Biochemist: The target is an acyl-CoA thioester hydrolase from Bacteroidota, or possibly one domain of it: MYPTLTEKANILVRFNEADPLGIVWHGHYIRYFEDGREAFGEKYGFRYLDIYNHGYSVPVVKVDCNYKRSLRYGDRVIVETTYINTRAAKLKFEYKLYNAATGELVADGSSMQVFLDVEANSLQLTLPPFFEQWKREHGQL

The starting design is a 65-residue minibinder: RLRVERDDDSLEEDGTFYIFWIDDDDNLDDYWEVTREDGRFYVNYGPVRIPTSRAGIEKLFDWYQ

Predicted complex (target, then binder):
């Protein structure tokens, strides 16, 4: 019923992301997730700065990653980031990572962020008004 | 459609309770796990406890009326 909100990013694996055997250390996959969220935010008008300017920060409180295939220095990774709608004041994303050259799925995962009111330093339980409007604009209500 | 899961409806006793979001088909959409400890409220998320407020919890319940 609700439209799927998704975006792809193309990321070059760099020298400092790989071990001496040329294989990407598993921790960098989480950074690729963040690159995906950044591209998503650019496409849908929901960047970190936009959220911060409304008085909120959005810390990640959960992330999971299932590693299926190695990435090597010089590979390009396609990060597909999909927004998962919920009625609670949370940001949920799912990720699929593909090797751009082979098309193979190298990892998948998810993340969850919450809204912190920056001034009060407390968790926002009700949907921030700007996020509610964003949901309406993108068919998520 | 919010549902609080505790021994009673009161926010006056220490303990852990849930605030549920229930969808149009009566399925669980999402939830908050909340703990009251020494009169202060926290949302629990894995090893993280994040302060929240009584007022915020009460605001969520208001539209259920």
């Amino acid at each position: 019923m609700y439209p799927t909100l998704t975006e792809k990013a193309n990321i070059l694996v760099r020298f400092n992301e790989a071990d001496p055997l040329g294989i990407v250390w598993h921790g960098h996959y989480i950074r690729y997730f963040e690159d995906g969220r950044e591209a998503f935010g650019e496409k849908y008008g929901f960047r970190y700065l936009d959220i911060y300017n409304h008085g909120y920060s959005v810390p990640v409180v959960k992330v999971d990653c299932n590693y299926k295939r190695s990435l090597r220095y010089g590979d390009r990774v396609i990060v597909e980031t999909t927004y998962i709608n919920t009625r609670a004041a949370k940001l949920k994303f799912e990720y699929k990572l593909y090797n751009a050259a082979t098309g193979e799925l190298v990892a998948d995962g998810s993340s969850m962020q919450v809204f912190l009111d920056v001034e009060a330093n407390s968790l926002q339980l009700t949907l921030p008004p700007f996020f509610e409007q964003w949901k309406r604009e993108h068919g998520q209500l | 459609r919010l549902r609080v899961e505790r021994d009673d409806d009161s926010l006056e006793e220490d303990g852990t309770f849930y605030i549920f979001w229930i969808d149009d088909d009566d399925n669980l959409d999402d939830y908050w796990e909340v703990t009251r400890e020494d009169g202060r409220f926290y949302v629990n998320y894995g090893p993280v406890r994040i302060p929240t407020s009584r007022a915020g919890i009460e605001k969520l319940f208001d539209w259920y009326q």

Where do the two meet?

Structural biologist: Everything I say about structures and binding comes from computation, not measurement. The site is mostly two target loops. One runs from Thr86 to Lys90 and meets the binder's third strand. The other, Ser122 to Leu127, meets its later strands and second helix. Target Val61, Met112 and Val114 form a nonpolar patch alongside.

Biochemist: What does I57L do, in the binder's second helix?

Structural biologist: It is predicted to be neutral. Isoleucine and leucine both rest against target Leu125, so either shape seems to serve. The starting design remains the current lead.

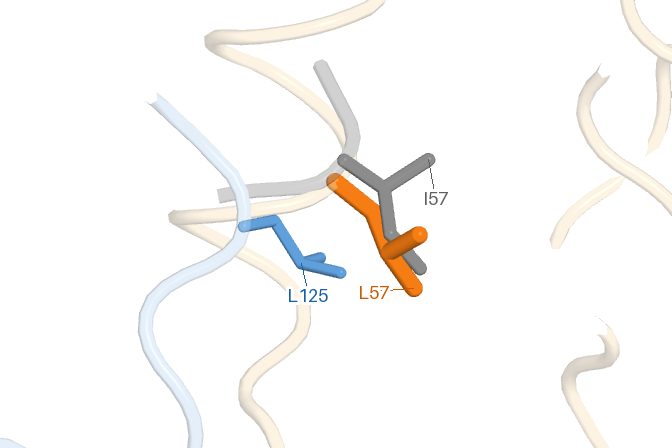
I57L beside target Leu125, with the old side chain in gray, the new one in orange and the target in blue. These views use one predicted model apiece and draw its polar contacts as dashes; some don't hold up in repeat predictions, and the text doesn't count them.

Biochemist: And Y45V, on the fourth strand?

Structural biologist: Predicted affinity is about the same, so the substitution is not kept. Binder Tyr45 touches target Val61 and Met112, while valine reaches only Val61. Tyrosine's extra reach apparently brings little net benefit.

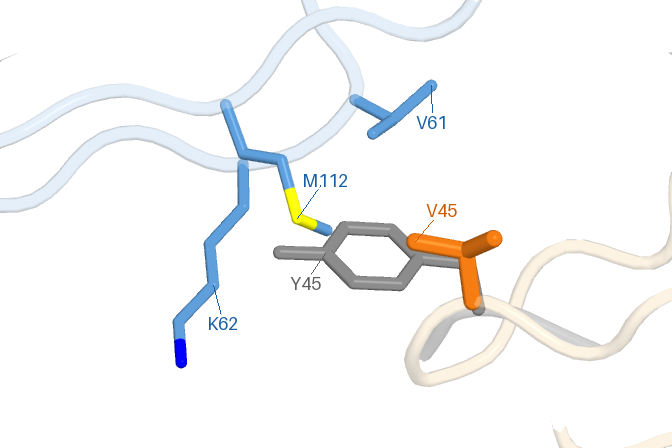
Y45V with target Val61, Lys62 and Met112.

Biochemist: How does W32R fare, on the third strand?

Structural biologist: It is predicted to weaken binding. Binder Trp32 spans both target loops, touching Ala88, Ala89, Lys90, Leu123 and Leu125, as well as Val114. With arginine, the binder cannot be placed reliably. A flexible, charged side chain is probably a poor replacement for a broad ring on this largely nonpolar surface. Tryptophan stays.

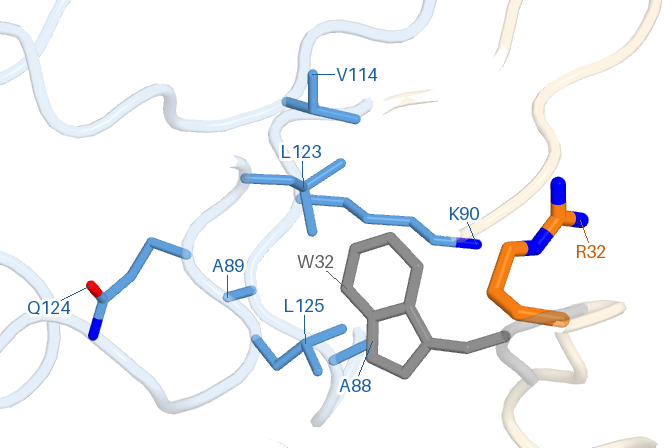
W32R laid onto the earlier design's pose, near target Ala88, Lys90, Leu123 and Leu125.

Biochemist: What about G56N, in the second helix?

Structural biologist: Predicted affinity rises. Binder Gly56 only grazes target Leu125 and Thr126, whereas asparagine hydrogen-bonds to target Ser122 and the backbone of Leu123. Nearby, binder Thr52 shifts its packing from target Leu125 to Leu123, and binder Trp32 and Lys59 lose touch with target Val114 and Thr126, respectively. The new hydrogen bonds seem to outweigh those losses, and this candidate becomes the current lead.

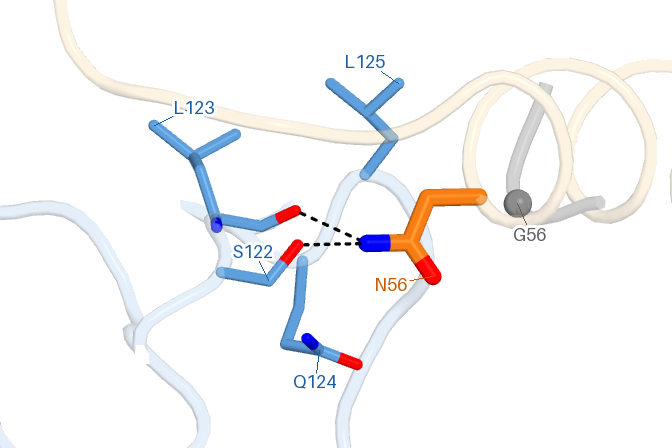
G56N beside target Ser122, Leu123, Gln124 and Leu125.

Biochemist: And N56I at that position?

Structural biologist: This candidate is expected to be a far weaker binder, and its placement on the target is uncertain. Isoleucine's side chain cannot make asparagine's hydrogen bonds to target Ser122 and Leu123, and its branched bulk may also crowd the loop. The current lead keeps Asn56.

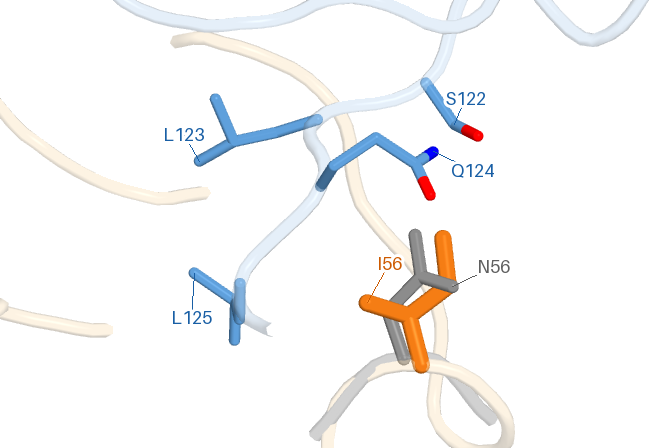
N56I with the target loop from Ser122 to Leu125.

Biochemist: Further along the helix, what does K59R do?

Structural biologist: It is predicted to be neutral, so lysine stays. Binder Lys59 just brushes target Thr126, and arginine brushes Gln124 and Thr126. The charge is conserved and neither engages firmly, which may explain the indifference.

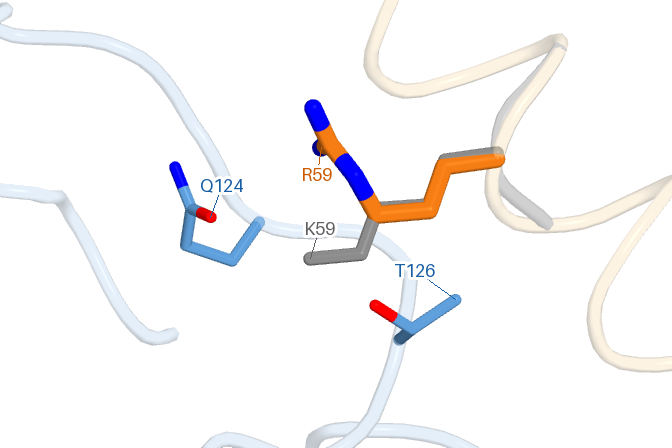
K59R near target Gln124 and Thr126.

Biochemist: What happens with D23Q, in a binder loop?

Structural biologist: Predicted affinity falls sharply, and the candidate is set aside. Binder Asp23 has only a glancing contact with target Arg87, and the glutamine variant has no dependable docked position. The contacts don't explain so large an effect. Aspartate might attract the arginine from a distance or support the shape of its own loop.

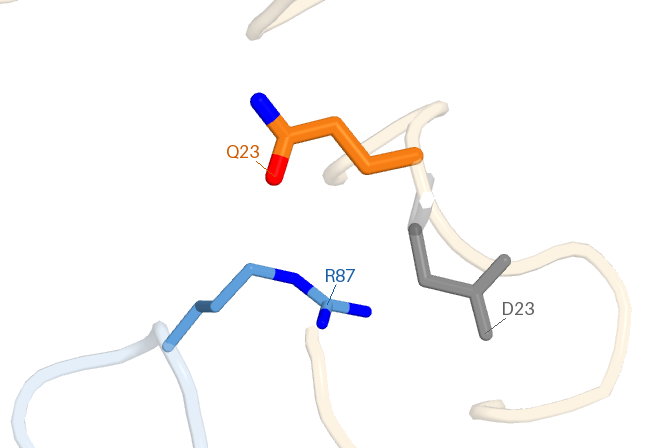
D23Q beside target Arg87.

Biochemist: Back on the fourth strand, how about Y45F?

Structural biologist: It is predicted to strengthen binding. In the current lead, Tyr45 lies against target Val61, Met112 and Val114. Phenylalanine keeps those partners and adds target Leu123. The substitution removes only a hydroxyl, a group that is costly to bury without a hydrogen bond, so the plain ring probably suits this nonpolar patch better. This candidate, carrying Asn56 and Phe45, is now the current lead.

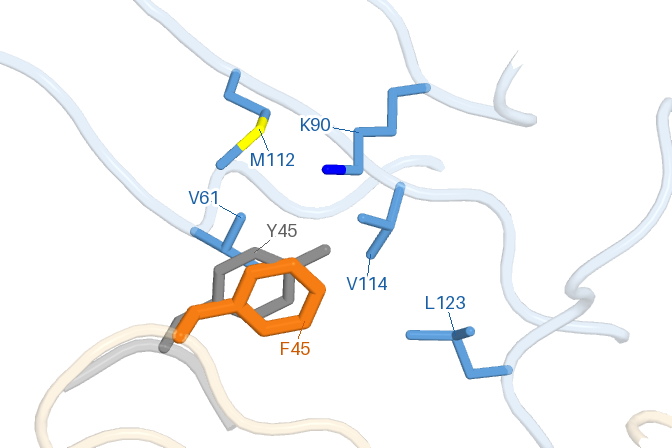
Y45F among target Val61, Lys90, Met112, Val114 and Leu123.

Biochemist: What does F45L give?

Structural biologist: It is computed to be unfavorable. Leucine retains target Val61 and Val114 but misses Met112 and Leu123. Binder Trp32 also loses target Ala88 and Leu123, and the backbone hydrogen bond between binder Pro51 and target Leu123 disappears. Being nonpolar seems insufficient without the ring's reach and flat shape, so Phe45 stays.

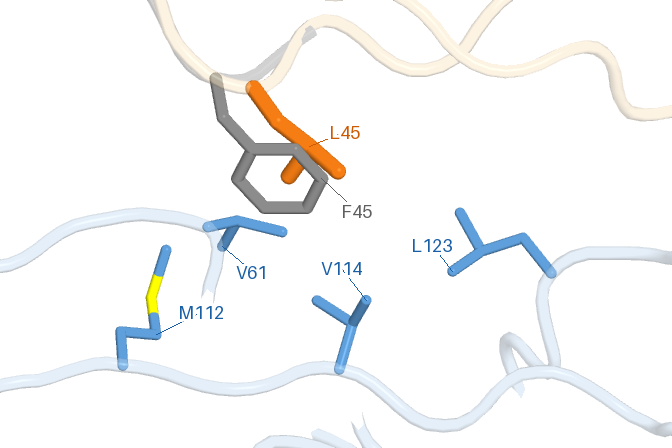
F45L with target Val61, Met112, Val114 and Leu123.

Biochemist: And F45R?

Structural biologist: That is predicted to be strongly deleterious, and it is dropped. Of phenylalanine's partners, arginine keeps only target Met112, and it brings a positive charge close to target Lys62. Repulsion likely compounds the lost packing.

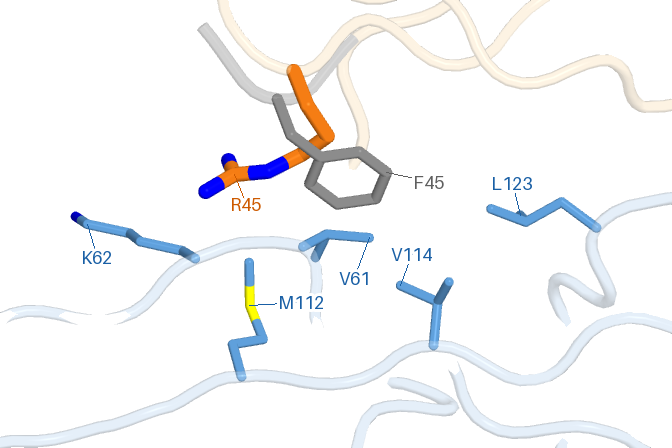
F45R near target Val61, Lys62 and Met112.

Biochemist: What about T52V, in the loop before the second helix?

Structural biologist: Predicted affinity falls. Binder Thr52 both touches target Leu123 and hydrogen-bonds to its backbone. Valine, similar in size but without a hydroxyl, touches target Leu123 and Leu125 and loses that bond. Binder Trp32, Phe45 and Pro51 all lose their contacts with Leu123 too, suggesting that threonine helps hold the target loop in register. It is retained.

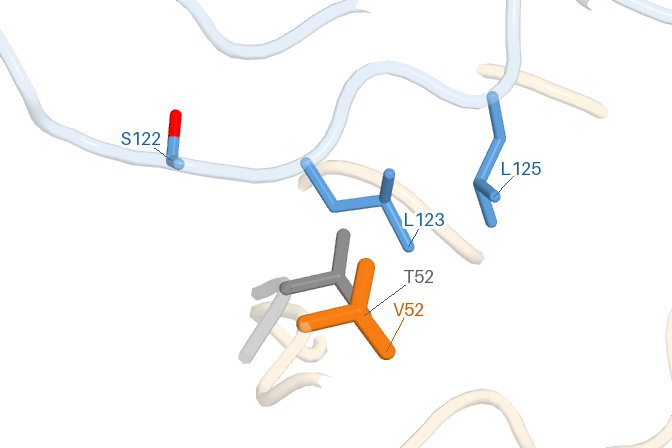
T52V beside target Ser122, Leu123 and Leu125.

Biochemist: How does N56T compare with the current lead?

Structural biologist: It is expected to be a weaker binder. Threonine leans on target Leu125 in place of asparagine's hydrogen bonds to Ser122 and Leu123. Again, binder Trp32, Phe45 and Pro51 let go of target Leu123. Taken with glycine and isoleucine, this suggests that the position needs the reach and geometry of asparagine's amide, beyond mere polarity. Asparagine stays.

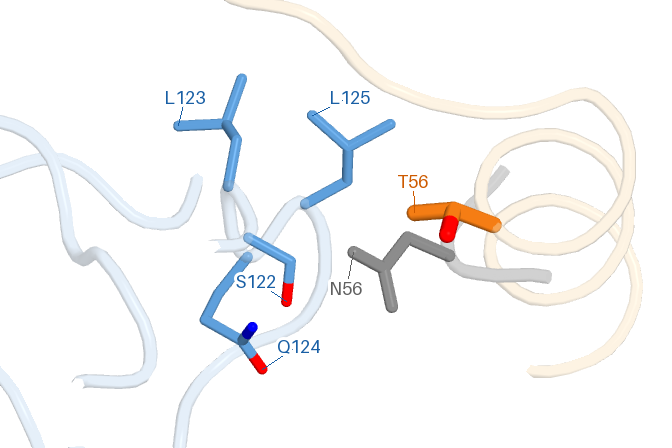
N56T with target Ser122, Leu123, Gln124 and Leu125.

Biochemist: What does W63K do, near the end of the second helix?

Structural biologist: It is predicted to strengthen binding greatly. Binder Trp63 hardly reaches target Thr126, while lysine forms a salt bridge with Glu132 on a target helix. Binder Leu60 loses its contact with target Thr126, but exchanging an underused ring for a complementary charge appears to be worth much more. Lys63 joins Phe45 and Asn56 in the current lead.

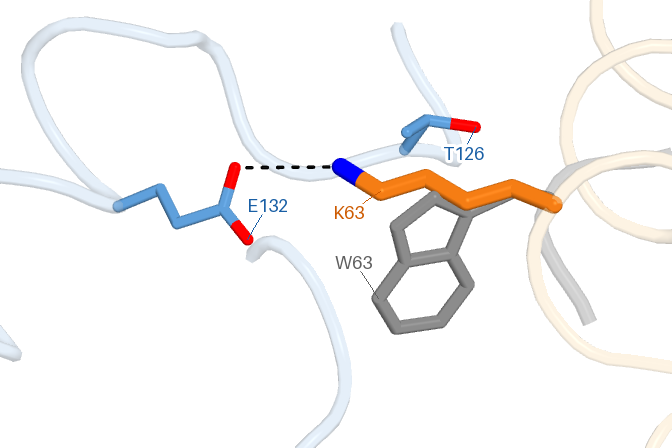
W63K near target Thr126 and Glu132.

Biochemist: And L60K, one helical turn earlier?

Structural biologist: It is computed to be highly unfavorable. Binder Leu60 sits against target Leu125. Lysine keeps that contact, hydrogen-bonds to the same residue's backbone and touches target Thr126, yet binder Trp32, Phe45 and Pro51 all disengage from target Leu123. Accommodating a charge here may disturb the surrounding packing, so extra local contacts can mislead. The current lead keeps leucine.

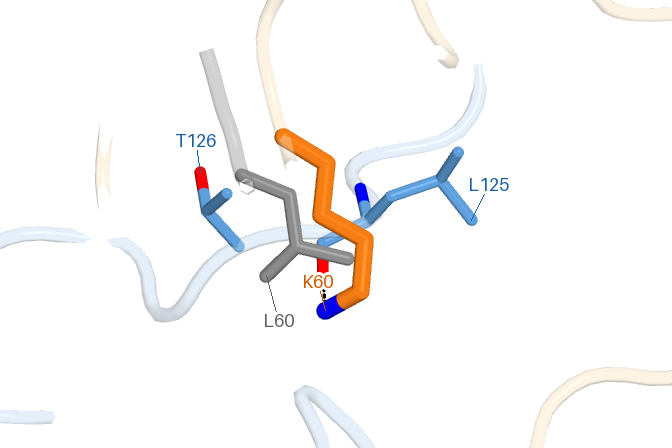
L60K beside target Leu125 and Thr126.

Biochemist: Returning to the third strand, what about W32K?

Structural biologist: Predicted affinity falls steeply. Binder Trp32 covers target Ala88, Ala89, Lys90, Leu123 and Leu125, whereas lysine finds no lasting partner. Binder Trp21 also loses target Arg87, and binder Asp29 loses its hydrogen bonds to target Thr86 and Arg87. New contacts from binder Leu2 to target Arg87 and binder Leu60 to target Thr126 do not compensate. Like arginine, lysine seems unable to bridge the two loops, so tryptophan remains.

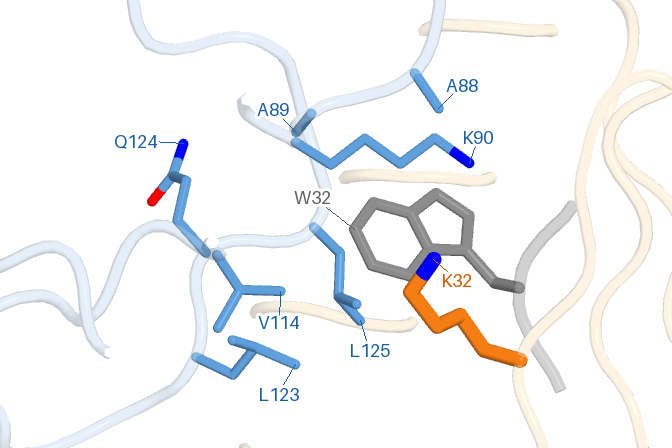
W32K among target Ala88, Ala89, Lys90, Leu123 and Leu125.

Biochemist: How does Y64Q fare, near the binder's C-terminus?

Structural biologist: It is predicted to be deleterious and is not carried forward. Binder Tyr64 only skims target Thr126, Leu127 and Glu132, and glutamine makes no persistent contact. Binder Trp32 and Leu60 actually regain target Val114 and Thr126, respectively, so the contacts offer no clear explanation.

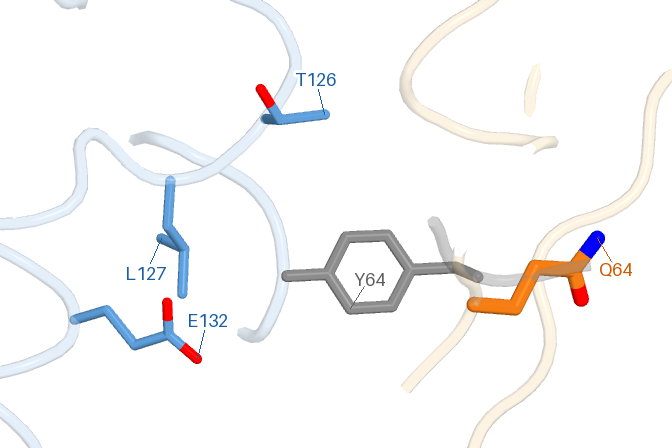
Y64Q near target Thr126, Leu127 and Glu132.

Biochemist: And D29E, on the third strand?

Structural biologist: Predicted affinity is essentially unchanged. Binder Asp29 hydrogen-bonds to target Thr86 and the backbone of Arg87. The longer glutamate keeps the Arg87 bond and rests against that residue, but gives up Thr86, as does the packing of binder Asp30. The trade appears even, and the current lead stands.

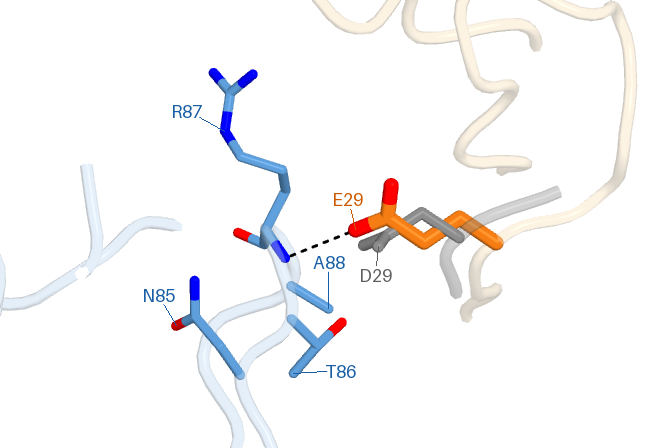
D29E with target Asn85, Thr86, Arg87 and Ala88.

Biochemist: Which candidate is best overall?

Structural biologist: The one combining Y45F, G56N and W63K, which is expected to be a far stronger binder than the starting design. Its interface is predicted with confidence, and its sequence is: RLRVERDDDSLEEDGTFYIFWIDDDDNLDDYWEVTREDGRFYVNFGPVRIPTSRANIEKLFDKYQ

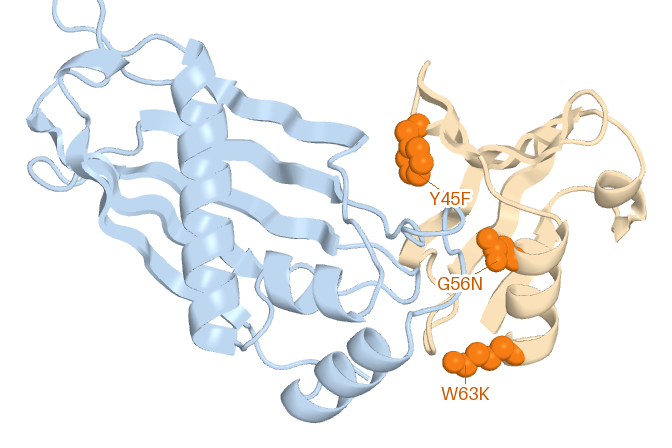
The whole final complex, with the target in pale blue, the binder in pale orange and the side chains that differ from the start as orange spheres.

Biochemist: So what does this target want from a binder?

Structural biologist: The predictions favor a nonpolar center with well-placed polar groups around it. In the center, binder Trp32 bridges the two target loops, Phe45 covers the patch around target Val61 and Met112, and aliphatic side chains at binder positions 57 and 60 meet target Leu125. Around these, binder Pro51, Thr52 and Asn56 hydrogen-bond to the backbone of target Leu123, a residue whose contacts dwindle in several candidates predicted to be weaker.

They also favor matched polar partners: binder Lys63 with target Glu132, and either acidic residue at binder position 29 with the backbone of target Arg87. Binder Asp30 forms modelled salt bridges with target Lys90 and Lys92, though no substitution tests their value.

On the binder, the predictions argue against positive charge at 32, 45 or 60, leucine in place of Phe45, and loss of the side-chain hydrogen bonds at 52 and 56. They also favor keeping Asp23 and Tyr64, which appear to matter more than their faint contacts suggest.